Researcher: The target is the protein component of ribonuclease P from Puniceicoccales: MTKGGERFRPGQRLRKSAEFNRPRNLGFTADCAGFVCRILPPMDPEAPPVKRLGLIASRRVGNAVIRNRAKRLLREIFRKNQAALPEACDVIIVVRSSYARYDYHNLEARFLKACKRFAEQ

The starting design is an 88-residue minibinder: SEEELEGVNFEEFPFILEFYAEKNGKTVIAIIALSSDGDAQLVYASDSEDEAEEKVDALLDANENEDEISEEQIDAAFQEFNKYIEEQ

The two are predicted to dock like this:
Amino acid sequence: MTKGGERFRPGQRLRKSAEFNRPRNLGFTADCAGFVCRILPPMDPEAPPVKRLGLIASRRVGNAVIRNRAKRLLREIFRKNQAALPEACDVIIVVRSSYARYDYHNLEARFLKACKRFAEQ
Amino acid sequence: SEEELEGVNFEEFPFILEFYAEKNGKTVIAIIALSSDGDAQLVYASDSEDEAEEKVDALLDANENEDEISEEQIDAAFQEFNKYIEEQ
Repeated sequence: MTKGGERFRPGQRLRKSAEFNRPRNLGFTADCAGFVCRILPPMDPEAPPVKRLGLIASRRVGNAVIRNRAKRLLREIFRKNQAALPEACDVIIVVRSSYARYDYHNLEARFLKACKRFAEQ
Repeated sequence: SEEELEGVNFEEFPFILEFYAEKNGKTVIAIIALSSDGDAQLVYASDSEDEAEEKVDALLDANENEDEISEEQIDAAFQEFNKYIEEQ
């Protein structure tokens, strides 16, 4: 079965620019049911540490109200739980329409599980 | 504070990503537009989630593109966001 749901990953090999800036094999991708979460080391390890979040909520997630709710929930989860992440990292979250079936605490628990798995690898 | 999204050419930059970070206790939100070739442009920044949501919605309503954003485009967007964060 193909991985049709991981469309933000271009395929089987790293792009040259991504390989130069950060190795993809050091990252971690977790299926968090209502969203997909990817945690990567920072692009510039010499820069002061910062935790950065990129959010992707396409039109298939829902209307503007539904998408903005997802982004607000996931930003708050990220903000409140930064201690579970490395001092410096890039986090990409791709929202699924199914997120709306989960409340804040369920989404938070799934995010924290992804962070824990990343830390254990 | 708010920096406006004027003159964005969505035919050239059809992909939109929203970024968030905390730096020195301050909320940093940015919207970065991307071309199919991976060129990235900071098109909006704010310290207010409400203002950013309004701008993202306006951009998505004006944008017909439903193609997925590639990992290369995501990396280019993070690089552009990093430039902005370093200025803050």

How do they meet?

Modeller: Every structure and binding outcome here is computed, not measured. Binder residues 17 to 21 form a strand that pairs with the target's strand around Leu53 and Leu55. The binder's first helix presents acidic side chains to target Arg72, Arg75 and Arg79, while its second covers target Met43, Arg52 and Ile92.

Researcher: Is the binder improved by mutating its Phe13 to Met, Glu18 to Thr, Phe78 to Glu and Gln79 to Glu?

Modeller: It appears not; predicted binding is far worse, with no reliable pose. Glu18 formed salt bridges with target Lys71 and Arg75, and binder Phe78 lay against target Asp90 and Ile92, where a carboxylate probably fits poorly. No single mutation can be blamed.

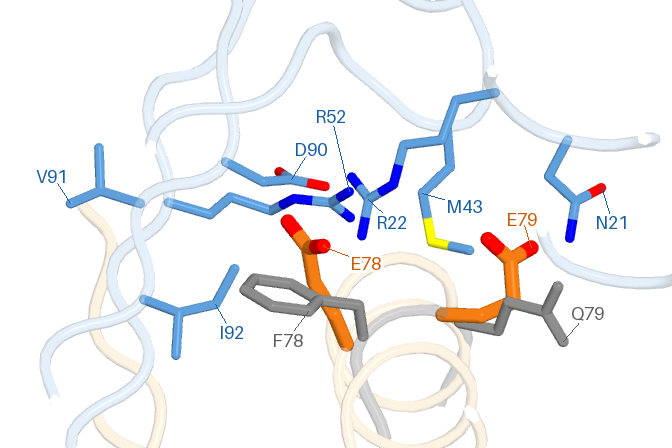
Phe78 to Glu and Gln79 to Glu, overlaid on the earlier pose near target Met43 and Arg52, with old side chains gray, new ones orange and target residues blue. Throughout, dashed lines are the polar contacts of just the one model drawn; the discussion ignores those that don't recur across predictions.

Researcher: Does Ala21 to Ser raise predicted affinity?

Modeller: No, predicted affinity drops sharply, and the binder finds no convincing placement. Ala21 rested against target Arg52. A hydroxyl may be poorly accommodated there, though that contact hardly explains so large a loss.

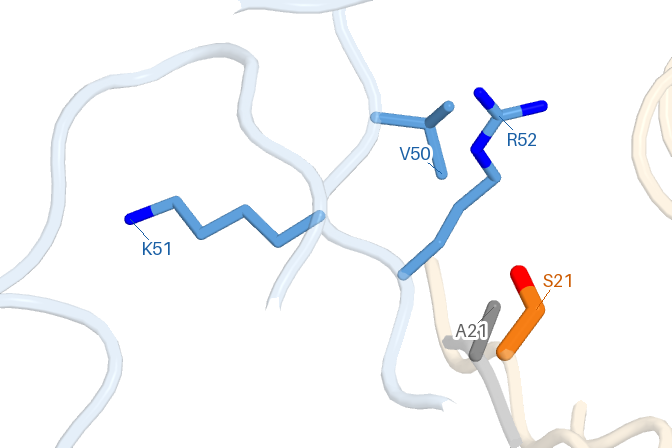
Ala21 to Ser, overlaid on the earlier pose near target Arg52.

Researcher: Do Tyr20 to Gln, Glu22 to Arg, Glu68 to Asp and Ile69 to Tyr damage the interface?

Modeller: Yes, modelled binding suffers. Gln20 keeps the strand pairing but loses tyrosine's contacts with target Phe78 and Arg79. The pose shifts, and new packing between Tyr69 and target Ile56 apparently cannot compensate.

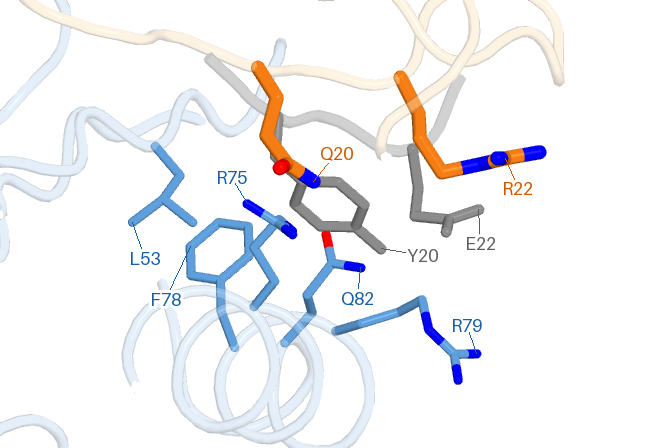
Tyr20 to Gln and Glu22 to Arg beside target Phe78 and Arg79.

Researcher: Is the binder improved by Glu18 to Leu, Tyr20 to Gln, Asp75 to Asn and Phe78 to Lys?

Modeller: It appears not; computed binding worsens greatly, leaving no dependable pose. Two salt-bridging acids and two packed rings disappear together, and the lysine may be repelled by target Arg52.

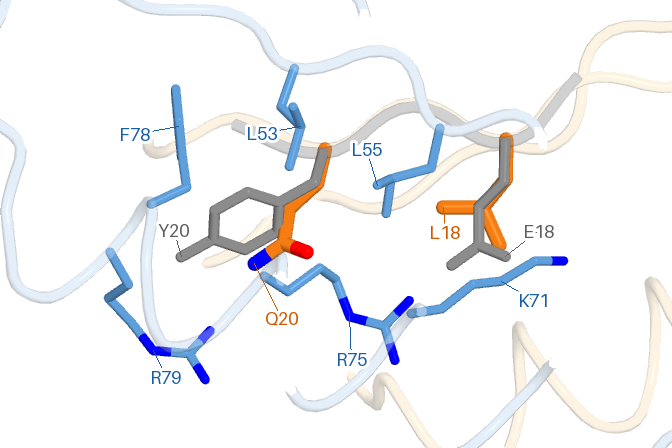
Tyr20 to Gln and Glu18 to Leu, overlaid on the earlier pose near target Lys71 and Arg75.

Researcher: Do Glu18 to Gln, Phe78 to Gln, Phe81 to Gln and Asn82 to Glu improve predicted affinity?

Modeller: No, predicted affinity falls steeply, and the placement becomes uncertain. Binder Phe78, Phe81 and Asn82 all leaned on target Arg52, and flexible polar chains probably replace the rings poorly.

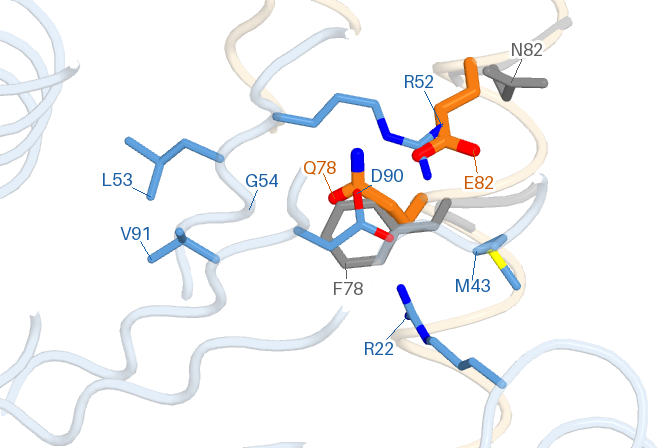
Phe78 to Gln and Asn82 to Glu, overlaid on the earlier pose near target Arg52 and Asp90.

Researcher: Do Glu22 to Ser, Asp57 to Arg and Phe81 to Trp harm the interface?

Modeller: Yes, binding is expected to suffer badly, with no trustworthy pose. Asp57 hydrogen-bonded to target Asn68, so arginine would face an already basic helix. The larger ring beside target Arg52 could also contribute.

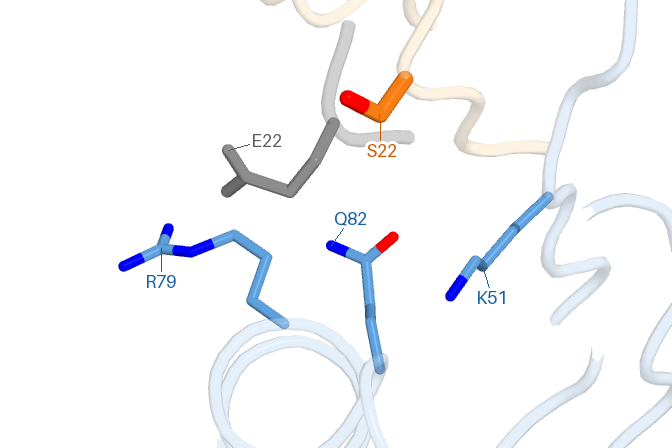
Glu22 to Ser near target Lys51, Arg79 and Gln82.

Researcher: Is the binder improved by Asn63 to Ile?

Modeller: It appears not; predicted binding barely changes. The pose shifts, but this loop residue still bonds to target Arg59 through its backbone, which either side chain allows.

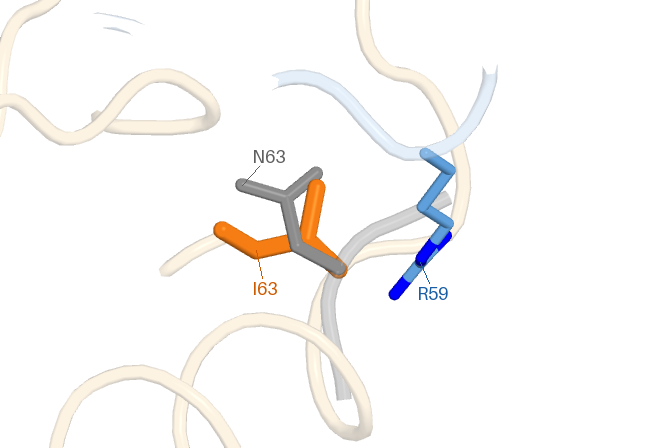
Asn63 to Ile near target Arg59, with the old binder overlaid on the new pose.

Researcher: Does Glu71 to Gln raise computed affinity?

Modeller: No, computed affinity is steady, so the start remains the running best. Salt bridges to target Arg24 and Arg38 give way to a hydrogen bond with Arg38. In the shifted pose, binder Glu66 pairs with target Arg60, perhaps compensating.

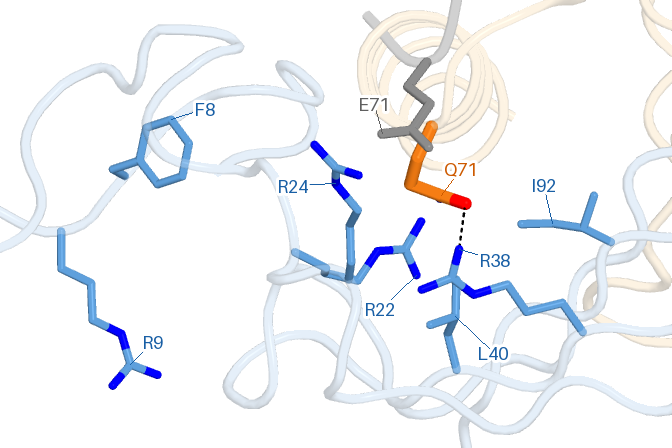
Glu71 to Gln beside target Arg24 and Arg38.

Researcher: Does Glu53 to Asp damage the interface?

Modeller: No, it is predicted to benefit binding, and this becomes the running best. The shorter acid keeps its salt bridge to target Arg75 and exchanges target Arg72 for Lys71, which may suit its reach better. Binder Glu68 also gains a bridge to target Arg60.

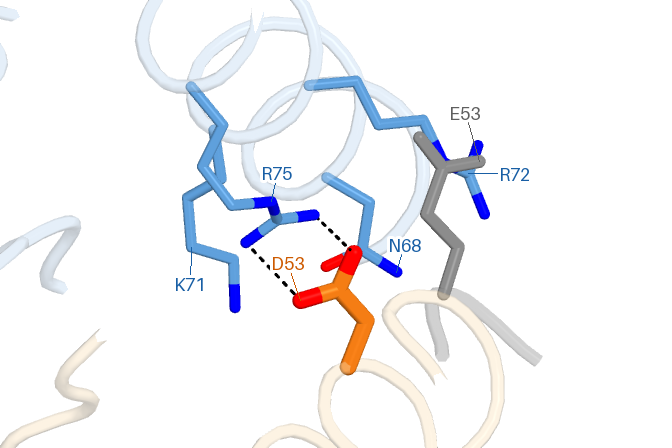
Glu53 to Asp among target Lys71, Arg72 and Arg75.

Researcher: Is that design improved by Val56 to Tyr, Phe78 to Trp and Ile85 to Met?

Modeller: It appears so in the prediction, and all three carry forward. Val56 only grazed target Lys71, whereas tyrosine lies against it and hydrogen-bonds to the backbone of target Ala57. Trp78 spreads onto target Arg22, Met43, Leu53 and Gly54, while Met85 brushes target Arg52. Their contributions cannot be separated.

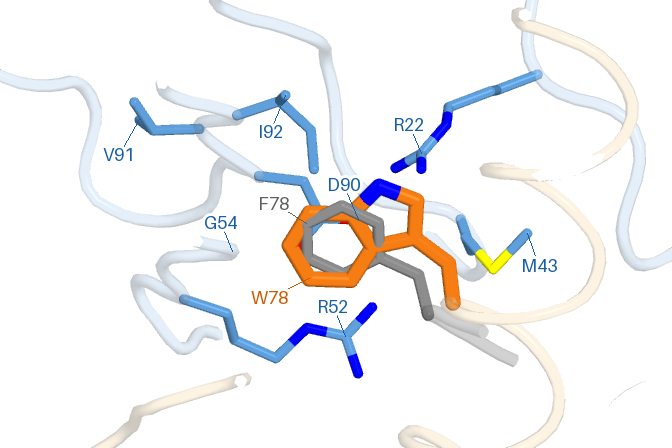
Phe78 to Trp among target Met43, Arg52 and Ile92.

Researcher: Does Phe81 to Asn improve modelled affinity?

Modeller: No, modelled affinity drops sharply and the pose shifts. A hydrogen bond replaces packing against target Arg52, suggesting that a broad ring suits this arginine better than a small amide.

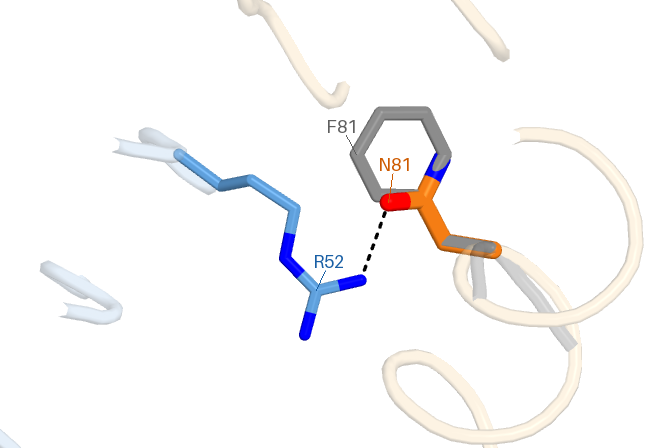
Phe81 to Asn beside target Arg52.

Researcher: Do Glu22 to Met, Leu60 to Asp and Trp78 to Asp hurt the interface?

Modeller: Yes, predicted binding suffers greatly. Both aspartates gain salt bridges in a shifted pose, but Leu60's packing on target Ser58, Arg59 and Arg67 disappears, as does most of tryptophan's. Asp78 also sits near the like charge of target Asp90. Charge pairing seems a poor substitute for that packing.

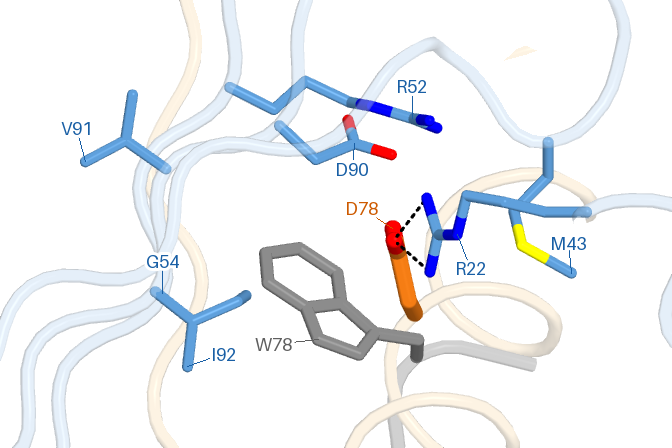
Trp78 to Asp near target Arg22, Arg52 and Asp90.

Researcher: Is the binder improved by Gln79 to Trp?

Modeller: It appears not; computed binding stays about level, so glutamine remains. Tryptophan keeps the contact with target Met43 and adds target Leu14, Arg15, Ser17 and Phe20. The contacts do not explain why this brings no gain.

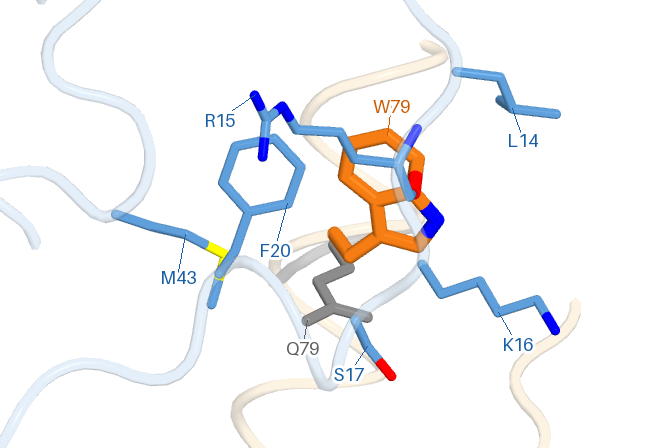
Gln79 to Trp near target Leu14, Phe20 and Met43.

Researcher: Does Tyr20 to Val increase predicted affinity?

Modeller: No, predicted affinity falls steeply. Valine preserves the backbone bond to target Leu53 but loses the packing on target Leu53, Arg75 and Phe78 and the hydrogen bond to target Arg79. This trial suggests that strand pairing alone is insufficient.

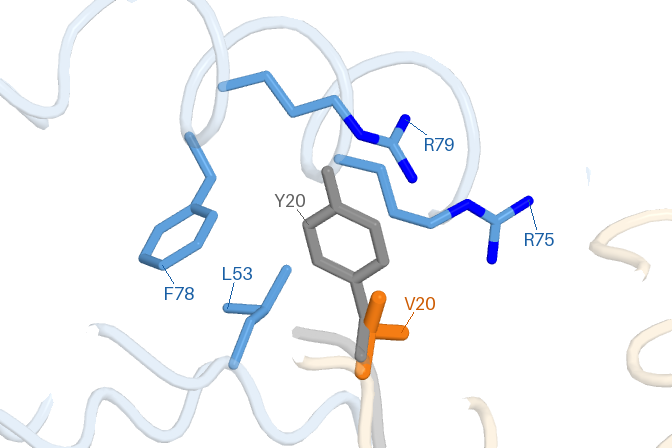
Tyr20 to Val beside target Leu53, Arg75, Phe78 and Arg79.

Researcher: Does Leu17 to Asp damage the interface?

Modeller: Yes, modelled binding suffers severely, and no credible pose remains. Leucine lay against target Ile56, and burying a charge against that hydrocarbon is probably costly.

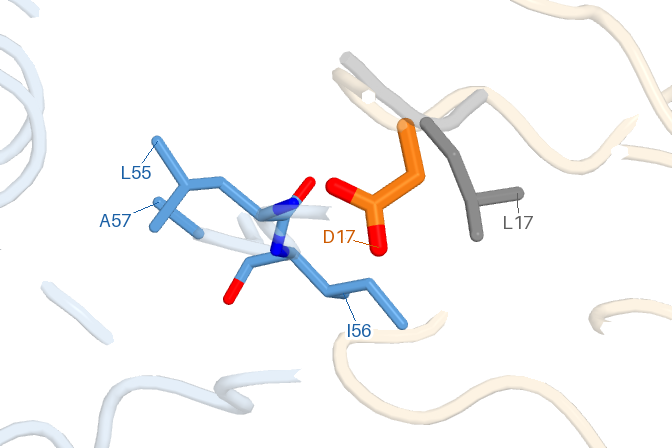
Leu17 to Asp, overlaid on the earlier pose near target Ile56.

Researcher: Is the binder improved by Leu17 to Ile, Asn63 to Ile, Asp75 to Asn and Trp78 to Phe?

Modeller: It appears so; predicted binding improves, making this the running best. Ile17, whose branched shape suits strands, touches target Gly54 as well as Ile56. Asn75 trades a salt bridge with target Arg24 for a hydrogen bond to target Arg22. Binder Phe78 covers less than tryptophan, and Ile63 keeps its backbone bond. The credit belongs to the set.

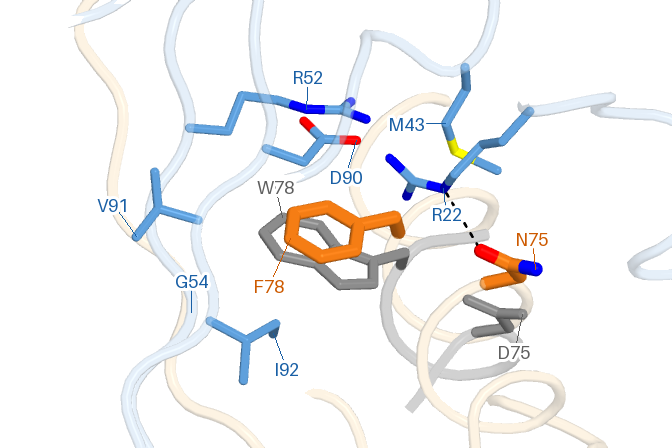
Trp78 to Phe and Asp75 to Asn near target Arg22, Met43 and Arg52.

Researcher: Do Glu49 to Tyr, Asp53 to Glu and Glu64 to Trp raise expected affinity?

Modeller: No, expected affinity drops greatly, without a reliable pose. Tyrosine cannot replace Glu49's salt bridges to target Arg75 and Arg79, and Glu53 undoes an earlier gain. Glu64 only skimmed target Arg59, though tryptophan there may also matter.

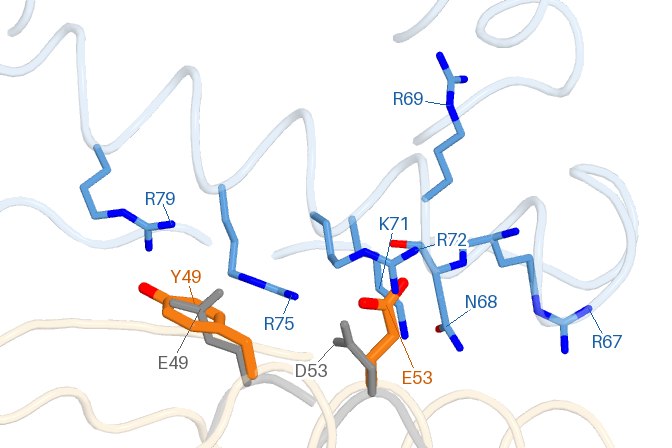
Asp53 to Glu and Glu49 to Tyr, overlaid on the earlier pose near target Lys71, Arg75 and Arg79.

Researcher: Do Tyr20 to Gln, Leu42 to Tyr and Ala76 to Glu harm the interface?

Modeller: Yes, computed binding suffers heavily. The pose shifts, and Gln20 again loses contact with target Phe78 and Arg79. Tyr42 reaches target Pro10 and Glu76 grazes target Lys16, apparently without making up the loss.

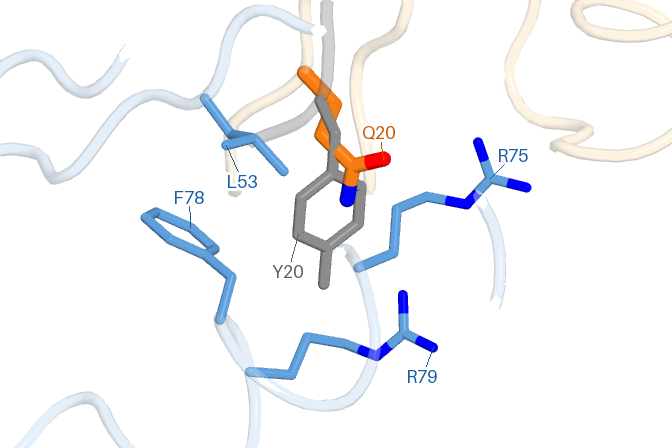
Tyr20 to Gln beside target Leu53, Phe78 and Arg79.

Researcher: Which design is best overall?

Modeller: The one carrying Leu17 to Ile, Glu53 to Asp, Val56 to Tyr, Asn63 to Ile, Asp75 to Asn and Ile85 to Met. It has a confidently modelled interface and is predicted to bind far better than the start: SEEELEGVNFEEFPFIIEFYAEKNGKTVIAIIALSSDGDAQLVYASDSEDEADEKYDALLDAIENEDEISEEQINAAFQEFNKYMEEQ

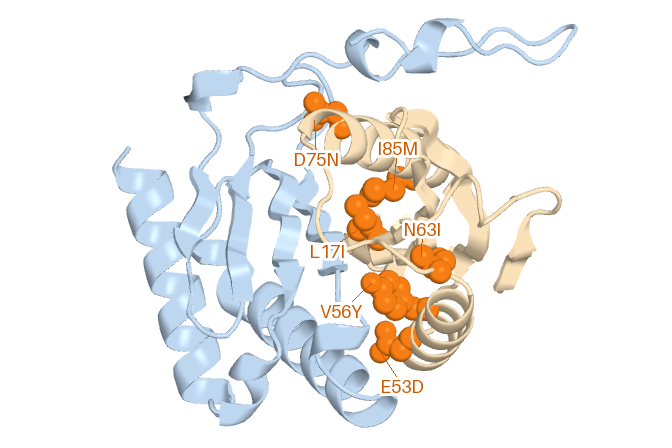
The final complex, with the target pale blue, the binder pale orange and side chains that differ from the start as orange spheres.

Researcher: What does this target want from a binder?

Modeller: The predictions favor a pairing strand with a hydrophobic residue at 17, alanine at 21 and tyrosine at 20. They favor acids facing the target's basic helix, most clearly Asp53, with Glu18, Glu49 and Asp57 supported only by combined mutations. Around target Arg52, they favor phenylalanine at binder position 81 and probably an aromatic ring at 78. Binder Tyr56 and Leu60 also appear useful, though neither is isolated, while positions 63, 71 and 79 tolerate the substitutions tried.

The main thing to avoid is replacing well-packed side chains with small polar or charged ones. Even on this arginine-rich surface, such variants are predicted to bind worse despite new hydrogen bonds or salt bridges.